# Side-chain swaps in a nanobody against a Nitrospira macro domain-containing protein

Target sequence: MRVLEAHGDLWDVHAQGSWIAITTNGVIRTNGHGVMGAGLAKQAADRFPSLPSLLGTHLRRFGNIPTSIPSMRIMTLPTKHHFRTASDLALIQNSLQHIQLILTRERIDRLYCPHPGCGLGQLSWQQVRAVIVHVVDHRFLFLHSTA

Starting nanobody sequence: QVQLQESGGGLVAAGGSLRLSCAASGNSFSKYLFGWYRQAPGKERELVASIFIDGIPIYADSVKGRFTISRDNAKNTVYLAMASLKPEDTAVYYCAAIRGDDEEEVNPMKIPFDYWGQGTQVTVSS

Predicted structure:
């Protein structure tokens, strides 16, 4: 199975009604909110101001694992245990495995994803792609930024 | 600044229940995040449960479903209701607090609490 890839903007496909994945980390603030201070996570929090609170509640109840937010068509995709560290390949693999189960349970036919752990996460897409090819399927599509 | 005093510890038979209380003195109780920790002899202190200002708790896996943390802002008190107690729950239980209304970034399972009580002994006999 090959990894499906395309060029595009996650927020464009989201605006057209599609589900998107937002990369997250496992850190919270003492007020209970999740930390969504940079990159794609910050863009999501700016668009959905309740999202840091929802993430923080999820992290406290269930730990650093993915969740769906159907009202926003957002899937959280944990890539780091802490925002100051490099992304964790094992965590990315486990997160995508868990997301497979969520996609099946909730009958989501396509999830548009960033390149998890790349850029601020310090992983190359080649490194990530080599790992995730074993755990993703045709429902996952990874977007390269055109900007 | 907050001072913490635990109470409610004691000897209880396996399968029994206890409720620990942590009375907090000082100002602004409602702005604190609280936790319960325990330390058995020869072991490191470990998280039991914590509760945030919004009332949402975290539990250690070893106590999930058996223990309940709660807070009463009117009485400036944090509680730990312990049910289905086992001999391995035997430990000194400590109440802890940190400001919970600010931006400090923490690992949910390793919150760096600033204030600690003196501890209360819980002993579970077989």
């Amino acid at each position: 199975m090959r990894v499906l890839e395309a060029h595009g903007d996650l927020w464009d496909v989201h605006a057209q009604g599609s589900w998107i994945a937002i990369t997250t980390n496992g850190v919270i603030r003492t007020n209970g909110h999740g930390v969504m201070g940079a990159g794609l996570a910050k863009q999501a929090a700016d668009r959905f101001p309740s999202l840091p609170s929802l993430l923080g509640t999820h992290l406290r109840r269930f730990g650093n694992i993915p969740t769906s937010i159907p009202s926003m068509r957002i899937m959280t995709l944990p890539t780091k245990h802490h925002f100051r560290t490099a992304s964790d390949l094992a965590l990315i693999q486990n997160s995508l495995q868990h997301i497979q189960l969520i996609l099946t349970r909730e009958r989501i036919d396509r999830l548009y994803c960033p390149h998890p752990g790349c850029g601020l996460g310090q992983l190359s897409w080649q490194q990530v792609r080599a790992v995730i090819v074993h755990v993703v399927d045709h429902r996952f599509l990874f977007l390269h930024s055109t900007a | 600044q907050v001072q913490l005093q635990e109470s409610g510890g004691g000897l209880v038979a396996a399968g029994g229940s206890l409720r620990l209380s942590c009375a907090a003195s000082g100002n602004s109780f409602s702005k604190y995040l609280f936790g319960w920790y325990r330390q058995a002899p020869g072991k490191e202190r470990e998280l039991v449960a914590s509760i945030f200002i919004d009332g949402i708790p975290i539990y250690a896996d070893s106590v999930k479903g058996r223990f309940t943390i709660s807070r009463d802002n009117a009485k400036n008190t944090v509680y730990l209701a312990m049910a289905s107690l086992k001999p391995e729950d035997t430990a000194v239980y400590y109440c802890a607090a940190i400001r919970g209304d600010d931006e400090e970034e923490v690992n949910p399972m390793k919150i760096p609490f600033d204030y600690w009580g003196q501890g209360t002994q819980v002993t579970v006999s077989s």

The site on this macro domain-containing protein comprises a loop from Gly26 to Val35, loop residues His81 to Phe83, and a helical patch bearing Thr57, Arg60 and Arg61. The starting nanobody lays its CDR3 loop along target Ile28, Arg29 and Thr30, while CDR2 meets the helix and CDR1 touches Thr30. Numbering is sequential along each chain and follows no antibody scheme.

All structures and binding effects here are computed predictions, not measurements. Each variant is built on and compared with the reference, the best design so far.

## 1. I56W, I58V, G100R, D102E

What happens when two CDR2 swaps accompany two in CDR3?

Prediction: The effect is strongly negative, with no reliable bound arrangement. In the reference, binder Ile56 and Ile58 rest against target Arg60, Gly100 grazes Thr30 and Asn31, and Asp102 hydrogen-bonds to Thr30. Larger side chains may crowd these spots, but no single swap can be blamed.

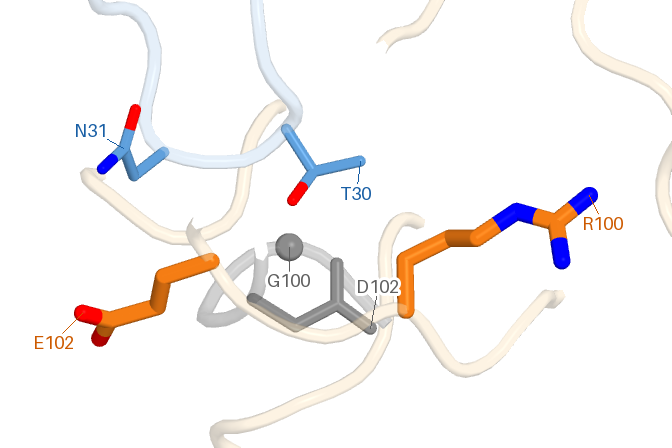
D102E and G100R beside target Thr30 and Asn31, with old side chains gray, new ones orange and target residues blue. Dashes in these pictures mark polar contacts in a single prediction; a bond that most other predictions lack is treated as absent in the text.

## 2. D102Q

How does glutamine fare in place of this CDR3 aspartate?

Prediction: The swap is predicted to diminish binding sharply. Binder Asp102 hydrogen-bonds to target Thr30, whereas the variant cannot be placed with confidence. Glutamine is longer and neutral, so aspartate's short reach, its charge or both may matter.

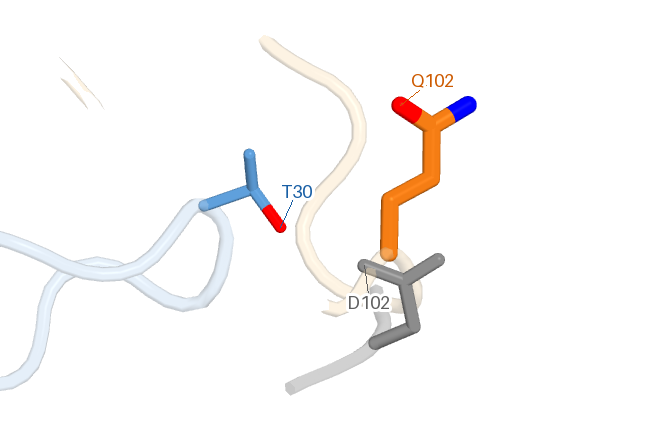
D102Q beside target Thr30.

## 3. D54Q, G100S, V106A, P108T

What follows from these four swaps across CDR2 and CDR3?

Prediction: The effect is large and negative, and no dependable complex emerges. Binder Asp54 loses the charge behind its salt bridge to target Arg60, while Val106 and Pro108, which cover target Ile28, become smaller or more polar. Serine also adds a side chain near target Thr30. Any of these could contribute.

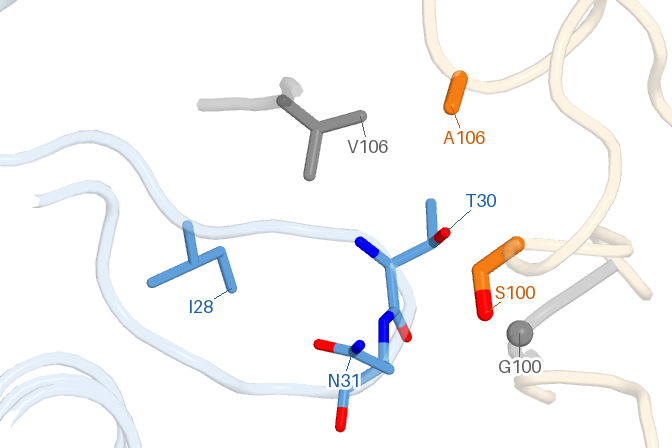
V106A and G100S overlaid on the reference pose, with target Ile28, Thr30 and Asn31.

## 4. F52Q

What does exchanging an aromatic ring for an amide do in CDR2?

Prediction: Binding is predicted to diminish greatly, leaving the nanobody's placement uncertain. Binder Phe52 lies against target Ile28, Thr30, Gly32 and Arg60, bridging loop and helix. A flexible, polar glutamine probably cannot replace that broad nonpolar face.

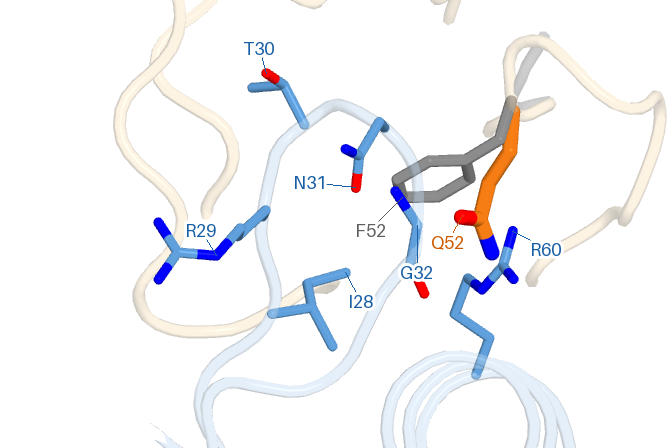
F52Q overlaid on the reference pose, with target Ile28 through Gly32 and Arg60.

## 5. L33G, G100N, E105D, V106Y

How does one CDR1 swap combine with three in CDR3?

Prediction: The combination is strongly negative and yields no trustworthy complex. In the reference, binder Leu33 touches target Thr30, Glu105 forms a salt bridge with Arg29, and Val106 fits against Ile28 and Thr30. Glycine removes packing surface, aspartate shortens the reach, and tyrosine or asparagine may crowd the loop, but their effects cannot be separated.

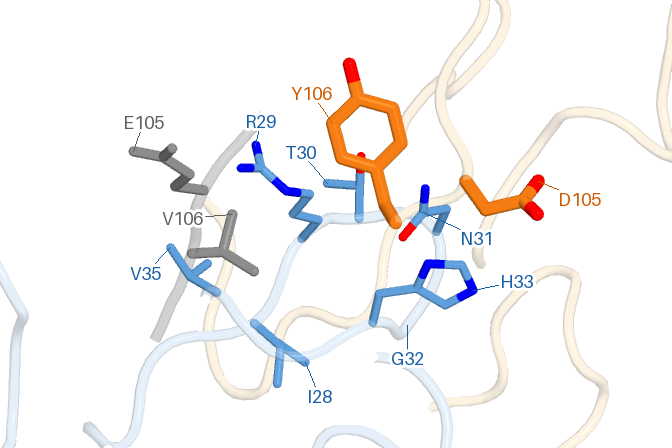
E105D and V106Y overlaid on the reference pose, with target Ile28 through His33 and Val35.

## 6. E104K

What does reversing a charge in CDR3 do?

Prediction: The swap is predicted to boost binding, and this variant becomes the reference. Binder Lys104 keeps glutamate's backbone-to-backbone hydrogen bond with target Thr30 and gains further backbone-mediated bonding to it. No salt bridge appears. Lysine may instead ease repulsion within the binder's acidic run from Asp102 to Glu105, helping the loop settle.

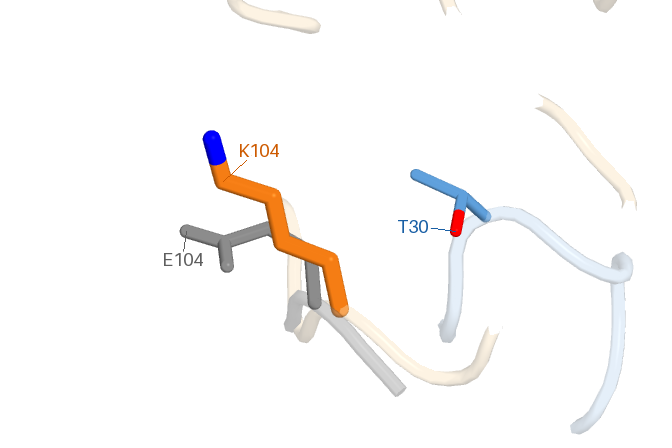
E104K beside target Thr30.

## 7. I58E, D102R, E103Q, K104F

What if CDR2 gains an acid while three consecutive CDR3 residues change?

Prediction: The effect is heavily negative, with no convincing bound structure. The swaps replace binder Ile58 against target Arg60, along with residues that hydrogen-bond to target Arg29, Thr30 and Asn31. Bulky arginine and phenylalanine may distort that stretch, though neither is tested alone.

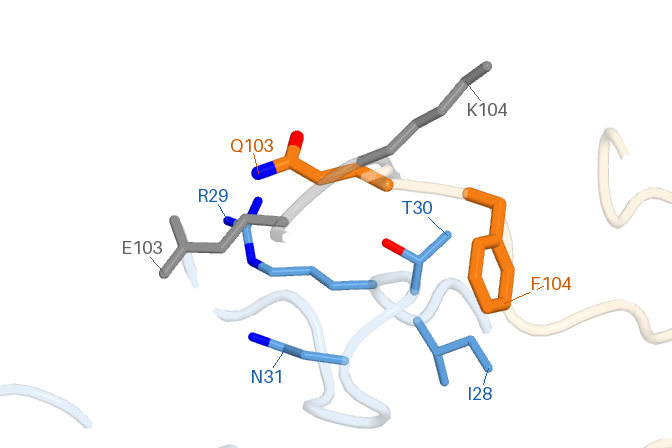
E103Q and K104F overlaid on the reference pose, with target Ile28 through Asn31.

## 8. K104D

How does a short acid compare with lysine at binder position 104?

Prediction: The effect is negative, so Lys104 stays. Aspartate preserves the backbone pairing with target Thr30 but loses the extra hydrogen bonding that came with lysine. This echoes the original glutamate and fits the idea that another negative charge strains an acidic loop.

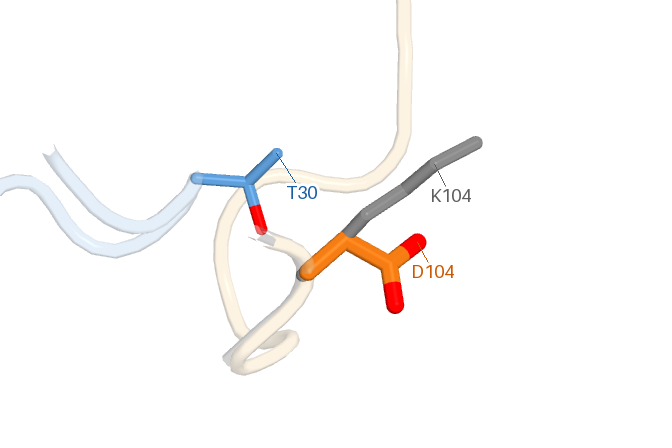
K104D beside target Thr30.

## 9. E103W

What does tryptophan do at the neighboring CDR3 position?

Prediction: It is predicted to diminish binding severely, and the complex becomes uncertain. Binder Glu103 leans on target Arg29 and makes a backbone-mediated hydrogen bond to it. Tryptophan removes a negative charge beside that arginine, and its ring may be hard to accommodate.

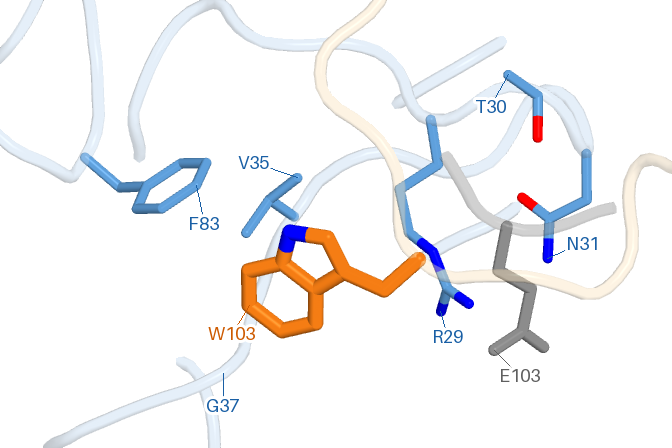
E103W with target Arg29, Thr30, Asn31, Val35, Gly37 and Phe83.

## 10. D54E, P57R, I58W, V106L

How do larger side chains fare at three CDR2 positions and one in CDR3?

Prediction: Their joint effect is strongly negative, with no reliable placement. In the reference, binder Asp54 and Ile58 engage target Arg60, Pro57 skims it, and Val106 pairs its backbone with Ile28. Even D54E and V106L, which conserve chemistry, could upset a close fit, while losing proline may loosen CDR2.

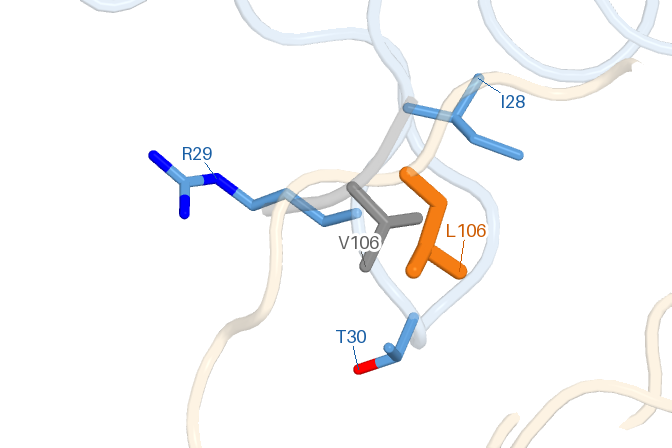
V106L with target Ile28, Arg29 and Thr30.

## 11. K104L

What happens when binder position 104 becomes nonpolar?

Prediction: Binding is predicted to diminish greatly. Leucine retains the hydrogen bonds to target Thr30 and even packs against it, but binder Glu103 loses its hydrogen bond to target Arg29. A hydrophobic side chain may shift the loop, gaining local contact at a neighbor's expense.

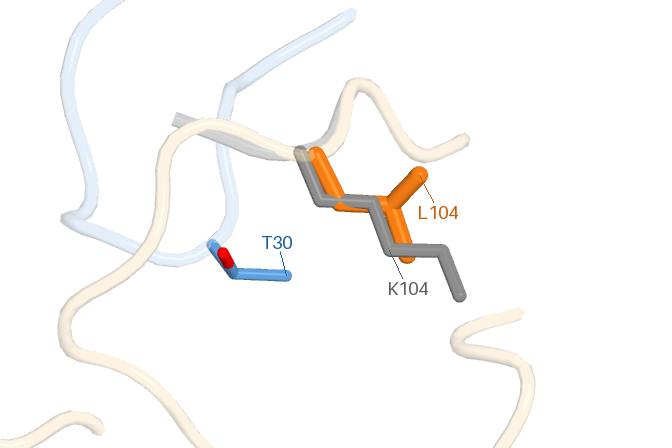
K104L beside target Thr30.

## 12. L33V, E103D, E105V, N107Y

What results from a shorter CDR1 side chain and these three CDR3 swaps?

Prediction: The effect is positive, and all four swaps join Lys104 in the new reference. Binder Val105 gives up glutamate's salt bridge to target Arg29, yet still touches Arg29 and Phe83 and adds Val27 and Val35. Binder Tyr107 reaches target Val27, His81 and His82, where asparagine had no lasting contact.

Binder Asp103 keeps the hydrogen bond to target Arg29, while Val33 only brushes Thr30. Elsewhere, binder Arg99 gains a hydrogen bond to Thr30, and Asp102 loses a backbone pairing with target Asn31. Wider nonpolar and aromatic packing plausibly explains the gain, but no swap is isolated.

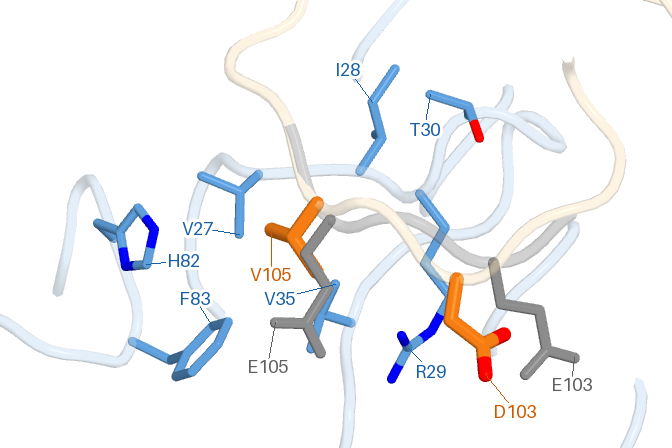
E105V and E103D with target Val27 through Thr30, Val35, His82 and Phe83.

## 13. K104Y

How does an aromatic residue fare at binder position 104?

Prediction: Tyrosine is predicted to diminish binding sharply. Like lysine in the current reference, it pairs its backbone with target Thr30 and rests against that residue. The contacts do not explain the loss.

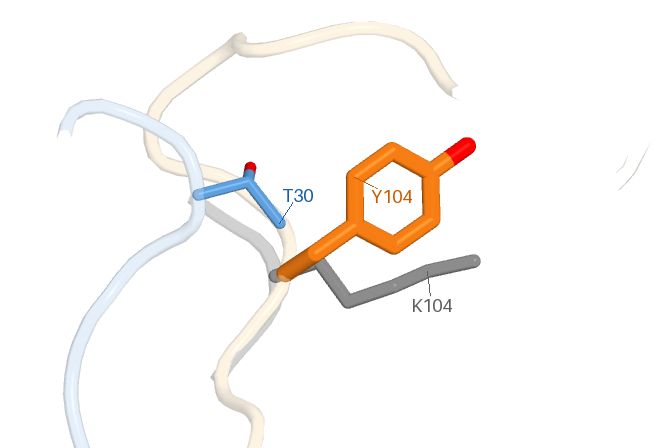
K104Y beside target Thr30.

## 14. I56V, G100L, D103E, P108N

What follows from trimming a CDR2 isoleucine alongside three CDR3 swaps?

Prediction: The effect is strongly negative. Binder Val56 keeps target Arg60 but no longer reaches Thr57. Leu100 touches target Thr30 and Asn31 but lacks the backbone pairing glycine makes with Asn31. Binder positions 103 and 108 lose steady contact with Arg29 and Ile28 respectively, and Arg99 and Lys104 lose hydrogen bonds to Thr30. Such scattered losses suggest that CDR3 shifts as a whole.

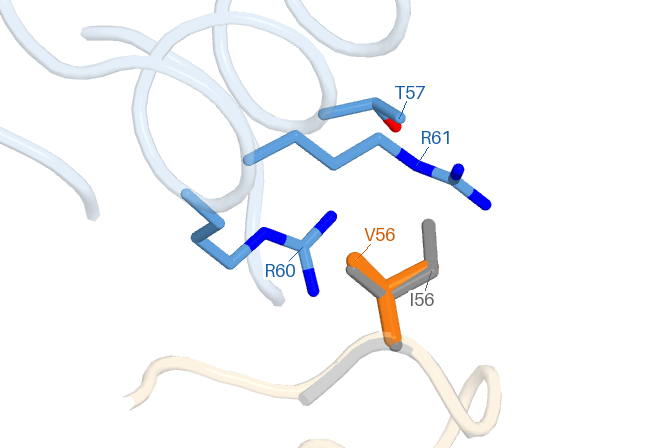
I56V with target Thr57, Arg60 and Arg61.

## 15. P108M

What does methionine do in place of this CDR3 proline?

Prediction: The swap is predicted to diminish binding, so Pro108 stays. Methionine maintains contact with target Ile28 and extends to Leu59 and Arg60. Proline's rigid ring may brace the loop in a way that the added contacts cannot offset.

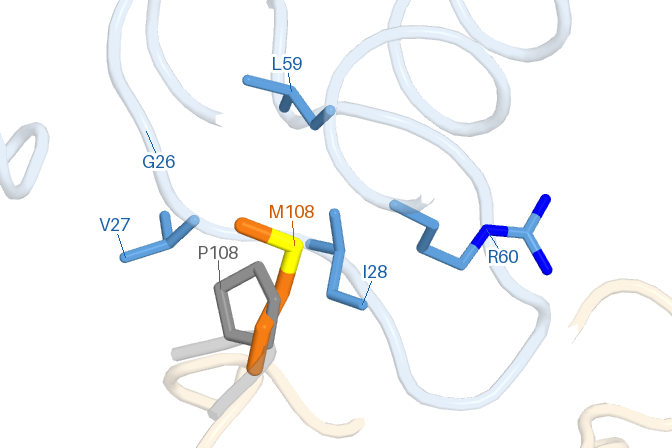
P108M with target Gly26, Val27, Ile28, Leu59 and Arg60.

## The final design and what the target wants

Variant 12 is the overall best, carrying L33V, E103D, E104K, E105V and N107Y. Its predicted binding is far better than the starting nanobody's, and its interface is modelled with confidence.

Final nanobody sequence: QVQLQESGGGLVAAGGSLRLSCAASGNSFSKYVFGWYRQAPGKERELVASIFIDGIPIYADSVKGRFTISRDNAKNTVYLAMASLKPEDTAVYYCAAIRGDDDKVVYPMKIPFDYWGQGTQVTVSS

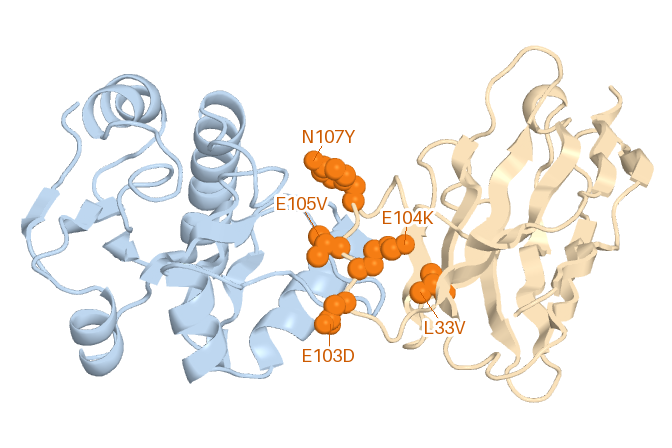
The final complex, with the target pale blue, the binder pale orange and side chains that differ from the start as orange spheres.

The predictions favor a CDR3 that follows target Ile28 to Asn31 through backbone-mediated hydrogen bonds, using binder Arg99, Gly100, Asp102, Asp103, Lys104 and Val106. Side chains matter even here: single swaps support aspartate over glutamine at 102, an acid over tryptophan at 103, and lysine over acids, leucine or tyrosine at 104.

Around that stretch, they favor aromatic Phe52 between the target's loop and helix, and rigid Pro108 against target Ile28. The best design also meets target Arg60 with acidic Asp54 and nonpolar Ile56 and Ile58, and covers the patch around target Val27 and His81 to Phe83 with Val105 and Tyr107. These five positions, like 100 and 106, change only in combinations, so their individual preferences are less certain.

The predictions argue against replacing the ring at 52 with a polar side chain, placing bulky hydrophobic residues at 103 or 104, and adding contacts at the expense of CDR3's backbone fit.